# Side chains at the interface of a nanobody and a Pseudomonas immunity protein

The target, an immunity protein from Pseudomonas: MSYLESVIINEPIADVLTAFIPRVPYQTIDYLYVQFKFEVIANGELIEVYKQLFKDGVFVKNEKGQPMKGPNWSVPDFVTLNKYRADTLDTPSNPV

The starting nanobody, numbered sequentially like the target: EVQLVESGGGLVQAGGSLRLSCVASGILVSTNGLAWYRQPPGNERDWVATIVLKLIQYADSVKGRFTVSRDNAKNTLYLQMNSLEPEDTATYYCWDMASFIWGQGTLVTVSS

Here is the predicted structure of the unmutated complex.
């Protein structure tokens, strides 16, 4: 299971968006949910969480309408803990 | 450890072309999401392009001029830059979604 698949399946939508939206377009995250957890898209959950993150000050928009880190942005735990590094997910049990 | 090393930058006249490379180790470019950013002198890093699985997306300012591609055998991400303009002058960085690691950057200077 790839890093991106693991993140999409296991992490809260708000954390996924918080981690990636400052650096990739919203459509990238939408695409990943379509691929790995389609019910989030079908139920309208992604767009609703995204809107709430703006209301919560996690994101703000610049003059061009592009999302940026807001005053309440903080790095999600799965990022700081390196929870889903590709090399750790694919490593067979060999010398540890 | 994840490492990203950009190369291929240089001085080019307006209208010219360059191809940048981002060689990765510790991750697979074939299965990860990667992005190109650029930082013009004295400015913030701006998003240029993202590649995730089959999806490739570009900033409006580069759409039609820049192309992202992979060489999975070399574990390398490319940025083909055509029809370069002085406004494309910047240090170009690759960024890995899996590790949140940046490369060191490669400088592109476009003279008029």
């Amino acid at each position: 299971m790839s890093y991106l698949e693991s993140v999409i399946i296991n992490e809260p939508i708000a954390d996924v968006l918080t981690a990636f939206i400052p650096r990739v377009p919203y459509q990238t995250i939408d695409y990943l949910y379509v691929q790995f957890k389609f019910e989030v898209i079908a139920n309208g959950e992604l767009i609703e969480v995204y809107k709430q993150l703006f209301k919560d000050g996690v994101f703000v928009k610049n003059e061009k309408g592009q999302p940026m880190k807001g005053p309440n942005w903080s790095v999600p735990d799965f990022v700081t803990l390196n929870k889903y590094r590709a090399d750790t997910l694919d490593t067979p049990s060999n010398p540890v | 450890e994840v490492q990203l090393v950009e190369s291929g930058g240089g001085l080019v006249q307006a209208g010219g072309s360059l191809r940048l490379s981002c060689v990765a180790s510790g991750i697979l470019v074939s299965t990860n999401g990667l992005a190109w950013y650029r930082q013009p002198p004295g400015n913030e890093r701006d998003w240029v392009a993202t590649i995730v699985l089959k999806l490739i997306q570009y900033a409006d300012s580069v759409k039609g001029r820049f192309t992202v591609s992979r060489d999975n055998a070399k574990n390398t991400l490319y940025l083909q830059m055509n029809s370069l303009e002085p406004e494309d002058t910047a240090t170009y960085y690759c960024w890995d979604m899996a590790s949140f690691i940046w490369g060191q950057g490669t400088l592109v200077t476009v003279s008029s």

All structures here are predicted, and every verdict on binding is computed from them rather than measured.

## CDR3 against the target's Tyr3 and Phe20

The first step swaps alanine 98 to tyrosine and phenylalanine 100 to asparagine. The complex is predicted to be far less stable than with the template, the best design so far. In the template, CDR3's Ala98 rests on the target's Tyr3, and Phe100 lies against the target's Phe20 and Val79. The variant has no reliable pose to inspect, though a polar amide seems a poor substitute on such a greasy patch.

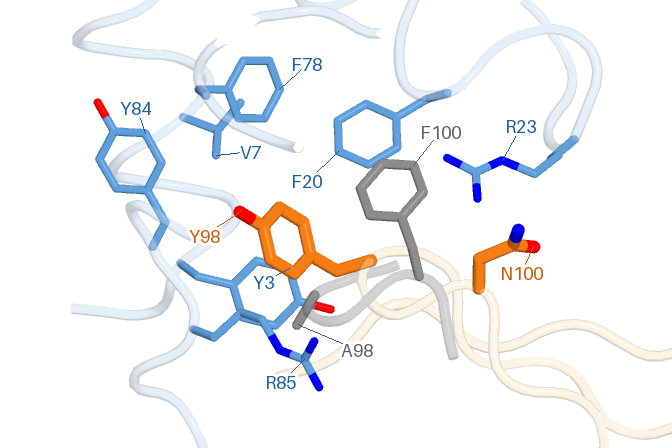
Alanine 98 to tyrosine and phenylalanine 100 to asparagine near the target's Tyr3 and Phe20, with old side chains gray, new ones orange and target residues blue. Each close-up shows one of several predicted models, with close polar atoms joined by dashes; the text follows the consensus of the predictions, so the two can differ.

Swapping threonine 31 to isoleucine and phenylalanine 100 to histidine seems to hurt modelled binding. In CDR1, Thr31 only grazes the target's Ser2 and Leu4, and isoleucine finds no lasting partner. His100 hydrogen-bonds to the target's Arg23 but leaves Phe20 and Val79, suggesting that the new bond does not repay the lost nonpolar contact.

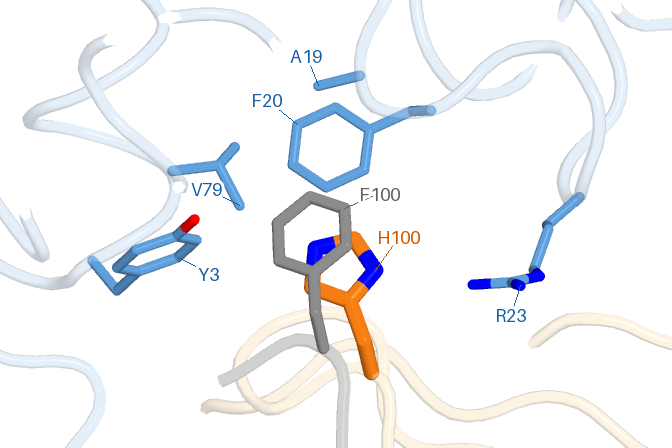
Phenylalanine 100 to histidine, with the target's Phe20, Arg23 and Val79.

For alanine 98 to tryptophan with phenylalanine 100 to leucine, predicted affinity declines. Leu100 keeps the target's Phe20 and Val79 covered, and Trp98 extends from the target's Tyr3 to Tyr84 and Arg85. The binder's Trp95 also gains the target's Val24. Over in CDR2, however, Lys54 loses its backbone hydrogen bond to the target's Tyr31, and Gln57 leaves the target's Pro25. Gains in one loop may come at another's expense.

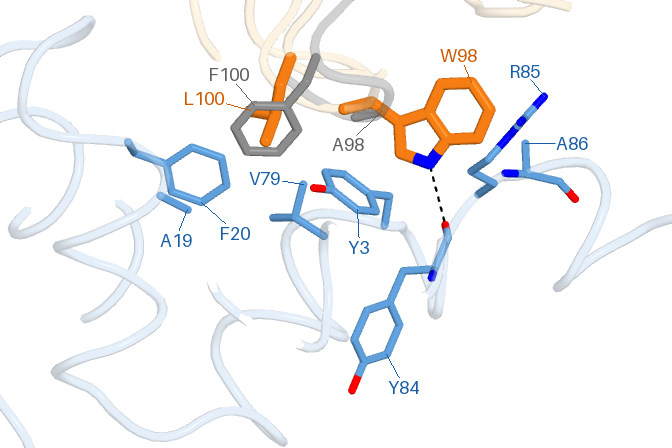
Alanine 98 to tryptophan and phenylalanine 100 to leucine, with the target's Tyr3, Phe20, Val79 and Arg85.

The next step pairs alanine 98 to tryptophan with phenylalanine 100 to methionine. This binder is also expected to bind more weakly than the template. Trp98 touches the target's Tyr3, Ala86 and Leu89 and hydrogen-bonds to the backbone of Tyr84, while Met100 covers the target's Ala19, Phe20 and Val79. These contacts do not explain the decline. A large aromatic at 98 is a suspect, though it has never been changed alone.

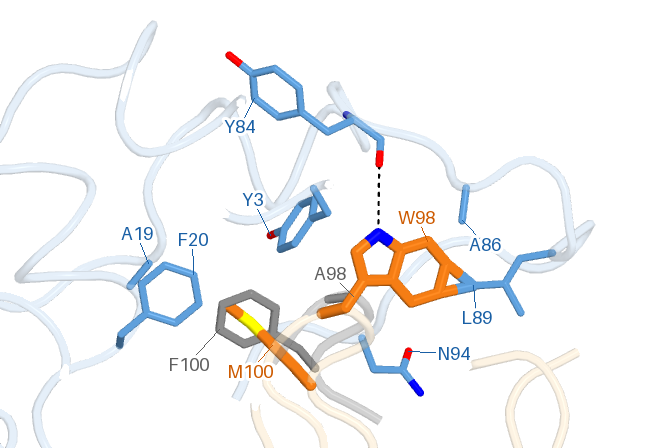
Phenylalanine 100 to methionine and alanine 98 to tryptophan, with the target's Tyr3, Ala19, Phe20 and Tyr84.

## CDR2, the base of CDR3 and the Tyr31 helix

Under leucine 53 to valine and leucine 55 to glutamate, predicted binding is essentially unaffected, and the template stays. Val53 still meets the target's Tyr31 and Phe36, and Glu55 still lies on Tyr31, perhaps using the nonpolar stem of its side chain. The binder's Leu28 and Thr31 gain hydrogen bonds to the target's Asp87, while Gln57 slips off the target's Pro25, with no net benefit.

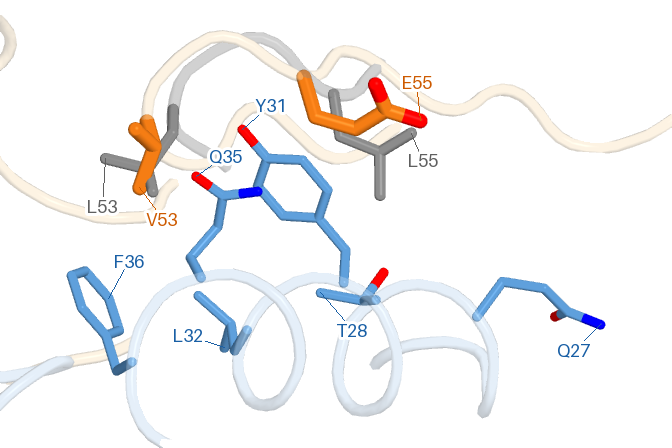
Leucine 53 to valine and leucine 55 to glutamate, with the target's Tyr31 and Phe36.

Following leucine 55 to glycine and methionine 97 to leucine, the modelled complex is less stable. Gly55 forms a backbone hydrogen bond to the target's Tyr31 but has no side chain to lay against it. Met97 touches the target's Leu4, Phe20 and Val24, whereas the shorter, branched leucine misses Leu4. The pose shifts, parting the binder's Val52 and Gln57 from the target's Thr28 and Pro25, respectively. Either truncation could be responsible.

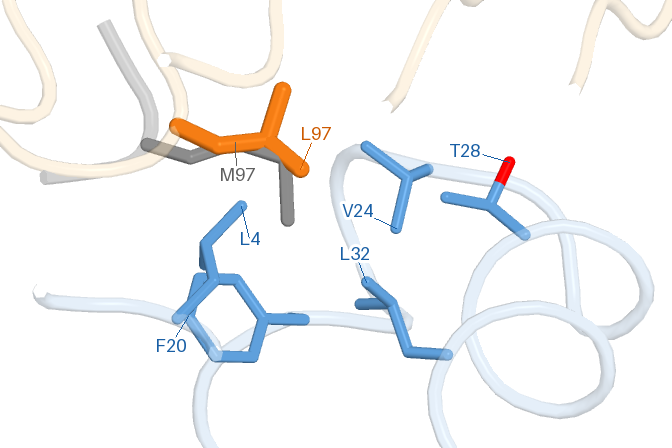
Methionine 97 to leucine, with the target's Leu4, Phe20 and Val24.

Swapping valine 52 to methionine and methionine 97 to tyrosine appears to hurt predicted binding badly. In the template, Val52 sits against the target's Thr28 and Leu32, and Met97 lies among its nonpolar side chains. The variant cannot be placed with confidence. Both replacements are larger, so crowding is a plausible cause.

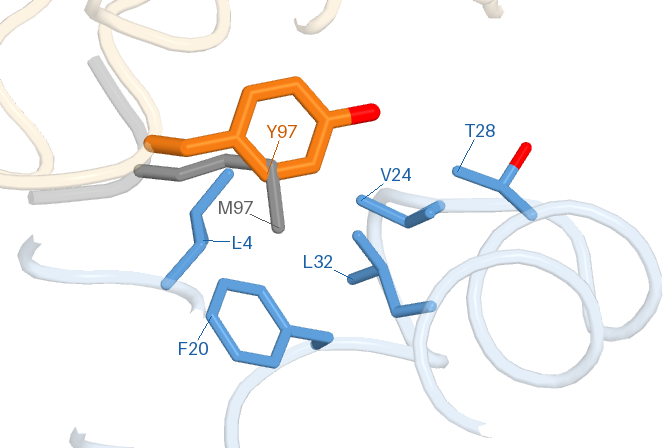
Methionine 97 to tyrosine, with the target's Leu4, Phe20, Val24 and Thr28.

With leucine 53 to isoleucine and tryptophan 95 to methionine, computed affinity falls below the template's. Ile53 keeps the target's Tyr31 and Phe36 and adds Gln35. Trp95 lies against the target's Arg23, but methionine hardly reaches it, and the binder's Val52 and Gln57 again lose packing contacts. A broad aromatic face is a good partner for arginine, making its removal the likelier cause.

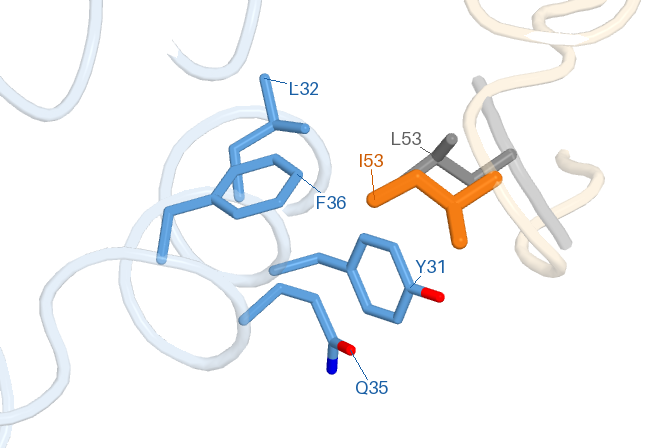
Leucine 53 to isoleucine, with the target's Tyr31, Gln35 and Phe36.

## The target's loops at Arg85 and Pro25

This step swaps alanine 98 to glutamate and serine 99 to tryptophan. The binder is predicted to bind much more strongly and becomes the template. Glu98 keeps the contact with the target's Tyr3, and its backbone hydrogen-bonds to the target's Arg85. Ser99 has no consistent partner, whereas Trp99 lies against the target's Arg85 and Thr91. The binder's Met97 also picks up the target's Thr28.

An indole ring suits arginine's flat, charged end, and a nearby acid may complement that charge. The gain probably comes from engaging this loop, although the two swaps share the credit.

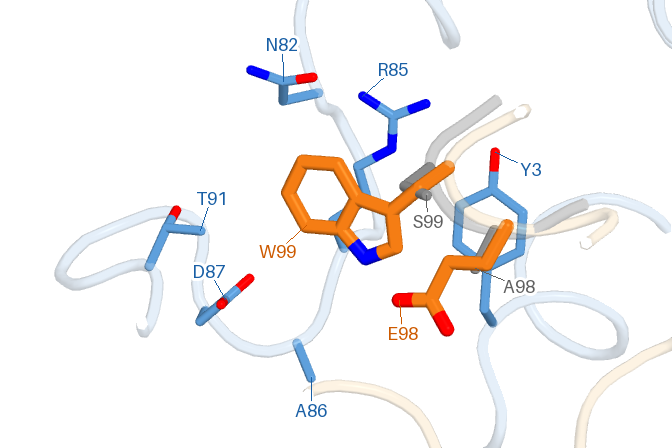
Alanine 98 to glutamate and serine 99 to tryptophan, with the target's Tyr3, Arg85 and Thr91.

Under isoleucine 56 to proline and glutamine 57 to leucine, predicted binding is better, and both swaps join the template. Leu57 gives up glutamine's hydrogen bond to the target's Thr28 and instead nestles against Pro25, Gln27 and Thr28, whose carbon atoms offer a nonpolar resting place. Position 56 has no stable target contact before or after, but proline may stiffen CDR2. The binder's Leu53 and Trp95 also gain the target's Gln35 and Val24, respectively.

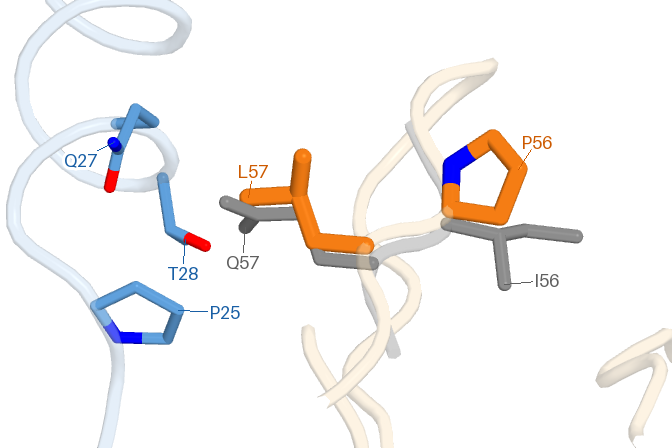
Glutamine 57 to leucine and isoleucine 56 to proline, with the target's Pro25, Gln27 and Thr28.

## CDR1 and the surface around the target's Leu4

Following glycine 33 to leucine and phenylalanine 100 to glycine, the computed complex is much less stable. Gly33 only brushes the target's Leu4, while Leu33 reaches the target's Val24 and Thr28. The binder's Val52 and Met97 both lose Thr28, as though displaced, and Lys54 loses its hydrogen bond to the target's Tyr31. Gly100, meanwhile, abandons the target's Ala19, Phe20 and Val79. The pair seems to crowd one site and empty another.

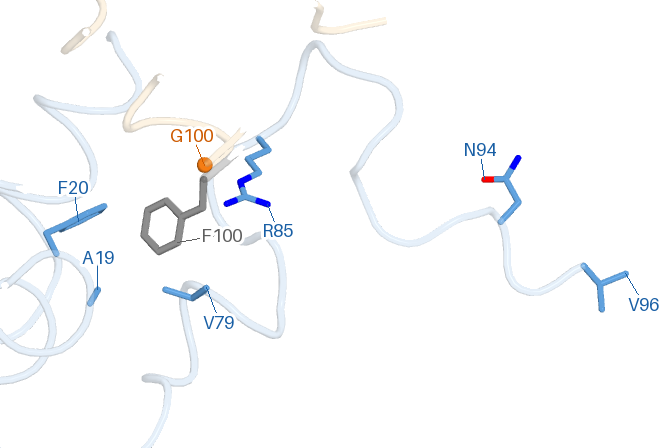
Phenylalanine 100 to glycine, with the target's Ala19, Phe20 and Val79.

Swapping asparagine 32 to tryptophan and leucine 55 to isoleucine seems very damaging to modelled binding. Like asparagine, Trp32 merely skims the target's Leu4, and Ile55 stays on the target's Tyr31. The binder loses the Lys54 backbone bond to Tyr31 and the Met97 contact with the target's Thr28. The added bulk may disturb neighbouring loops while gaining nothing itself.

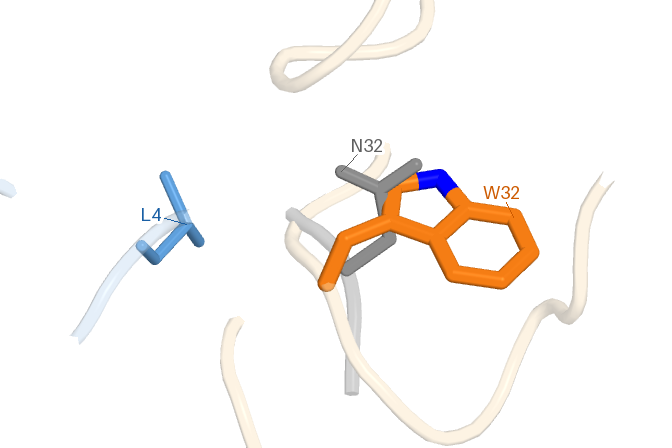
Asparagine 32 to tryptophan, with the target's Leu4.

For glycine 33 to arginine with phenylalanine 100 to arginine, predicted affinity drops steeply. No dependable pose emerges. In the template, Gly33 is near the target's Leu4 and Phe100 covers a nonpolar patch, so both sites are probably poor homes for a long, charged side chain.

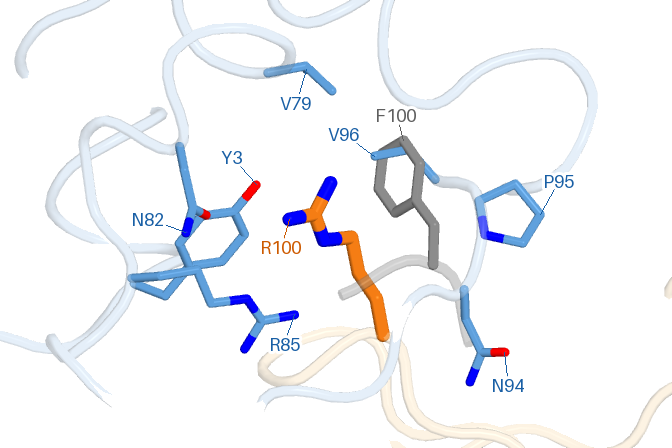
Phenylalanine 100 to arginine, with the target's Tyr3, Val79 and Arg85.

Next come glycine 33 to phenylalanine and isoleucine 101 to valine. This binder is expected to bind far more weakly than the template, and its placement is uncertain. Ile101 makes no regular target contact and its swap is mild, so suspicion falls on position 33. Leucine, arginine and phenylalanine there all accompany large losses, suggesting little room beside the target's Leu4 or a backbone shape that needs glycine.

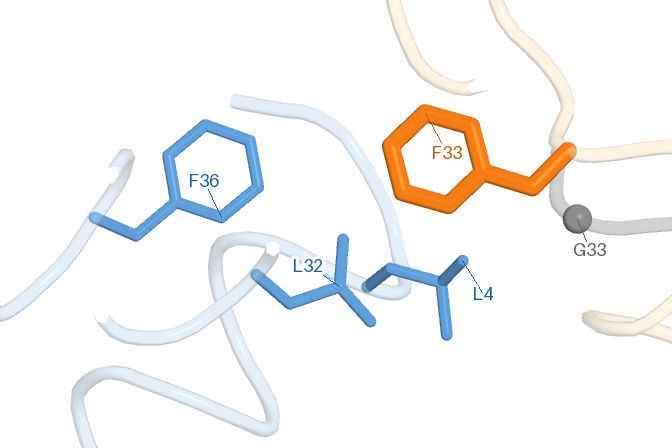
Glycine 33 to phenylalanine, with the target's Leu4, Leu32 and Phe36.

Under threonine 31 to tryptophan and threonine 50 to arginine, predicted binding is far worse. In the template, Thr31 rests on the target's Ser2, and CDR2's Thr50 sits just at the edge of contact with the target's Val24, Pro25 and Thr28. Without a trustworthy pose the cause is open, but a near miss need not mean room for a much larger residue.

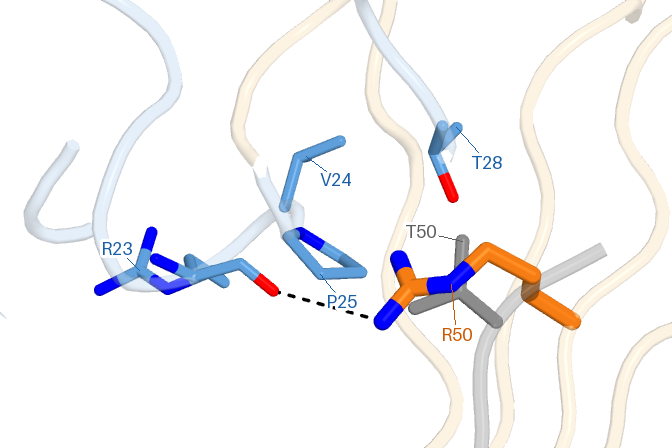
Threonine 50 to arginine, with the target's Arg23, Val24, Pro25 and Thr28.

## The Tyr31 helix and the Phe20 patch

Following leucine 53 to serine and phenylalanine 100 to isoleucine, the modelled complex is far less stable. Ser53 keeps the target's Tyr31 but loses Gln35 and Phe36. Ile100 keeps the target's Val79 but loses Ala19 and Phe20. Since isoleucine is nonpolar too, position 100 appears to need reach and shape as well as greasiness.

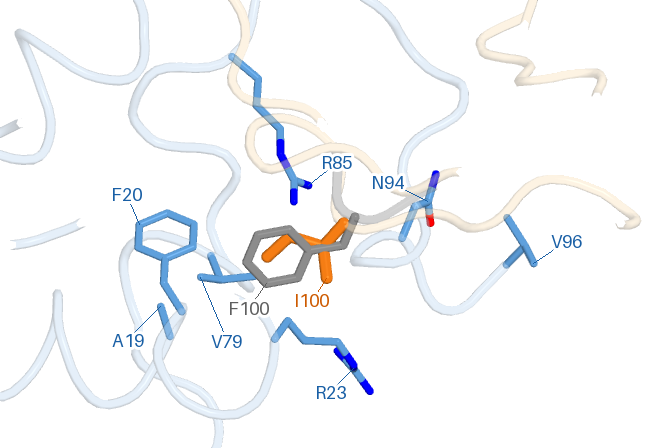
Phenylalanine 100 to isoleucine, with the target's Ala19, Phe20 and Val79.

Swapping lysine 54 to leucine and phenylalanine 100 to methionine seems to help predicted binding, and this design becomes the template. Leu54 retains the backbone hydrogen bond to the target's Tyr31, and Met100 covers the target's Ala19, Phe20 and Val79 as phenylalanine does. The unchanged contacts leave the gain unexplained, though flexible methionine may fit the patch more closely. Its earlier pairing with Trp98 fares worse, so the accompanying residues evidently matter.

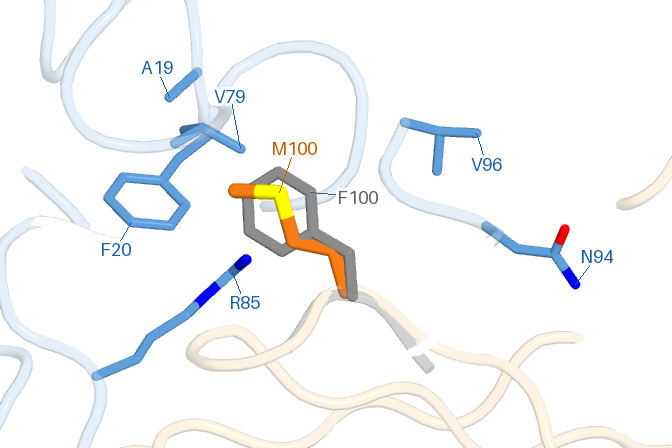
Phenylalanine 100 to methionine, with the target's Ala19, Phe20 and Val79.

With leucine 54 to phenylalanine and leucine 57 to tyrosine, computed affinity declines, and the template is kept. Tyr57 touches the target's Pro25, Gln27 and Thr28, just as leucine does. Phe54 loses the backbone hydrogen bond and only grazes the target's Tyr31. One or both rings may nudge CDR2 out of position.

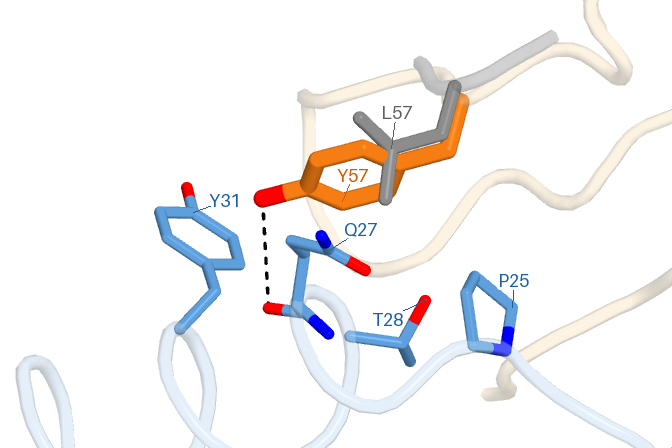
Leucine 57 to tyrosine, with the target's Pro25, Gln27, Thr28 and Tyr31.

## The whole interface

The best design carries Leu54, Pro56, Leu57, Glu98, Trp99 and Met100. It has a confidently modelled interface and is predicted to bind far better than the starting nanobody.

Its sequence: EVQLVESGGGLVQAGGSLRLSCVASGILVSTNGLAWYRQPPGNERDWVATIVLLLPLYADSVKGRFTVSRDNAKNTLYLQMNSLEPEDTATYYCWDMEWMIWGQGTLVTVSS

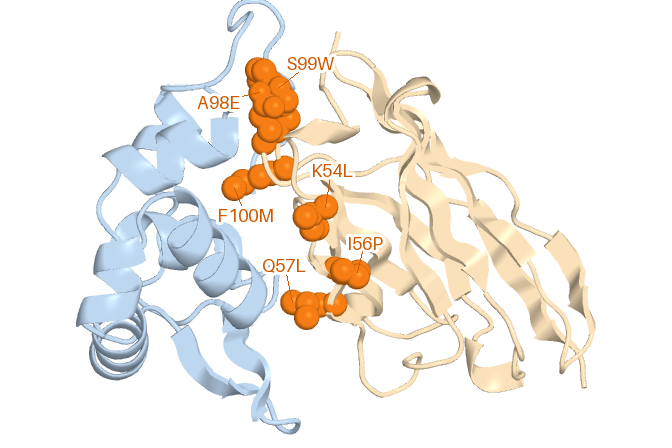
The final complex, with the target pale blue, the binder pale orange and side chains that differ from the start as orange spheres.

In CDR3, the predictions favor long nonpolar side chains: Met97 against the target's Leu4, Phe20, Val24 and Thr28, and methionine or phenylalanine at 100 over its Ala19, Phe20 and Val79. They favor Glu98 and Trp99 together at the target's Tyr3 and Arg85. The best design also keeps Trp95 and the framework's Tyr37 and Trp102 around the target's Arg23, and Trp47 on its Pro25, although the framework residues are never varied.

In CDR2, they favor moderately sized aliphatic residues along the target's Tyr31 helix: Val52, Leu53, Leu54 with its backbone hydrogen bond, and Leu57 paired with Pro56. Position 55 also rests on that tyrosine, but tolerates glutamate alongside Val53.

Since every swap is tested in a pair, the cautions are inferences. The predictions argue against replacing the binder's Gly33 or Trp95, adding bulk at 31, 32, 50, 52 or 97, placing large aromatics at 54, 57 or 98, and using small or polar residues at 53 or 100. They favor bulk where it meets a suitable target surface while leaving the other loops' contacts intact.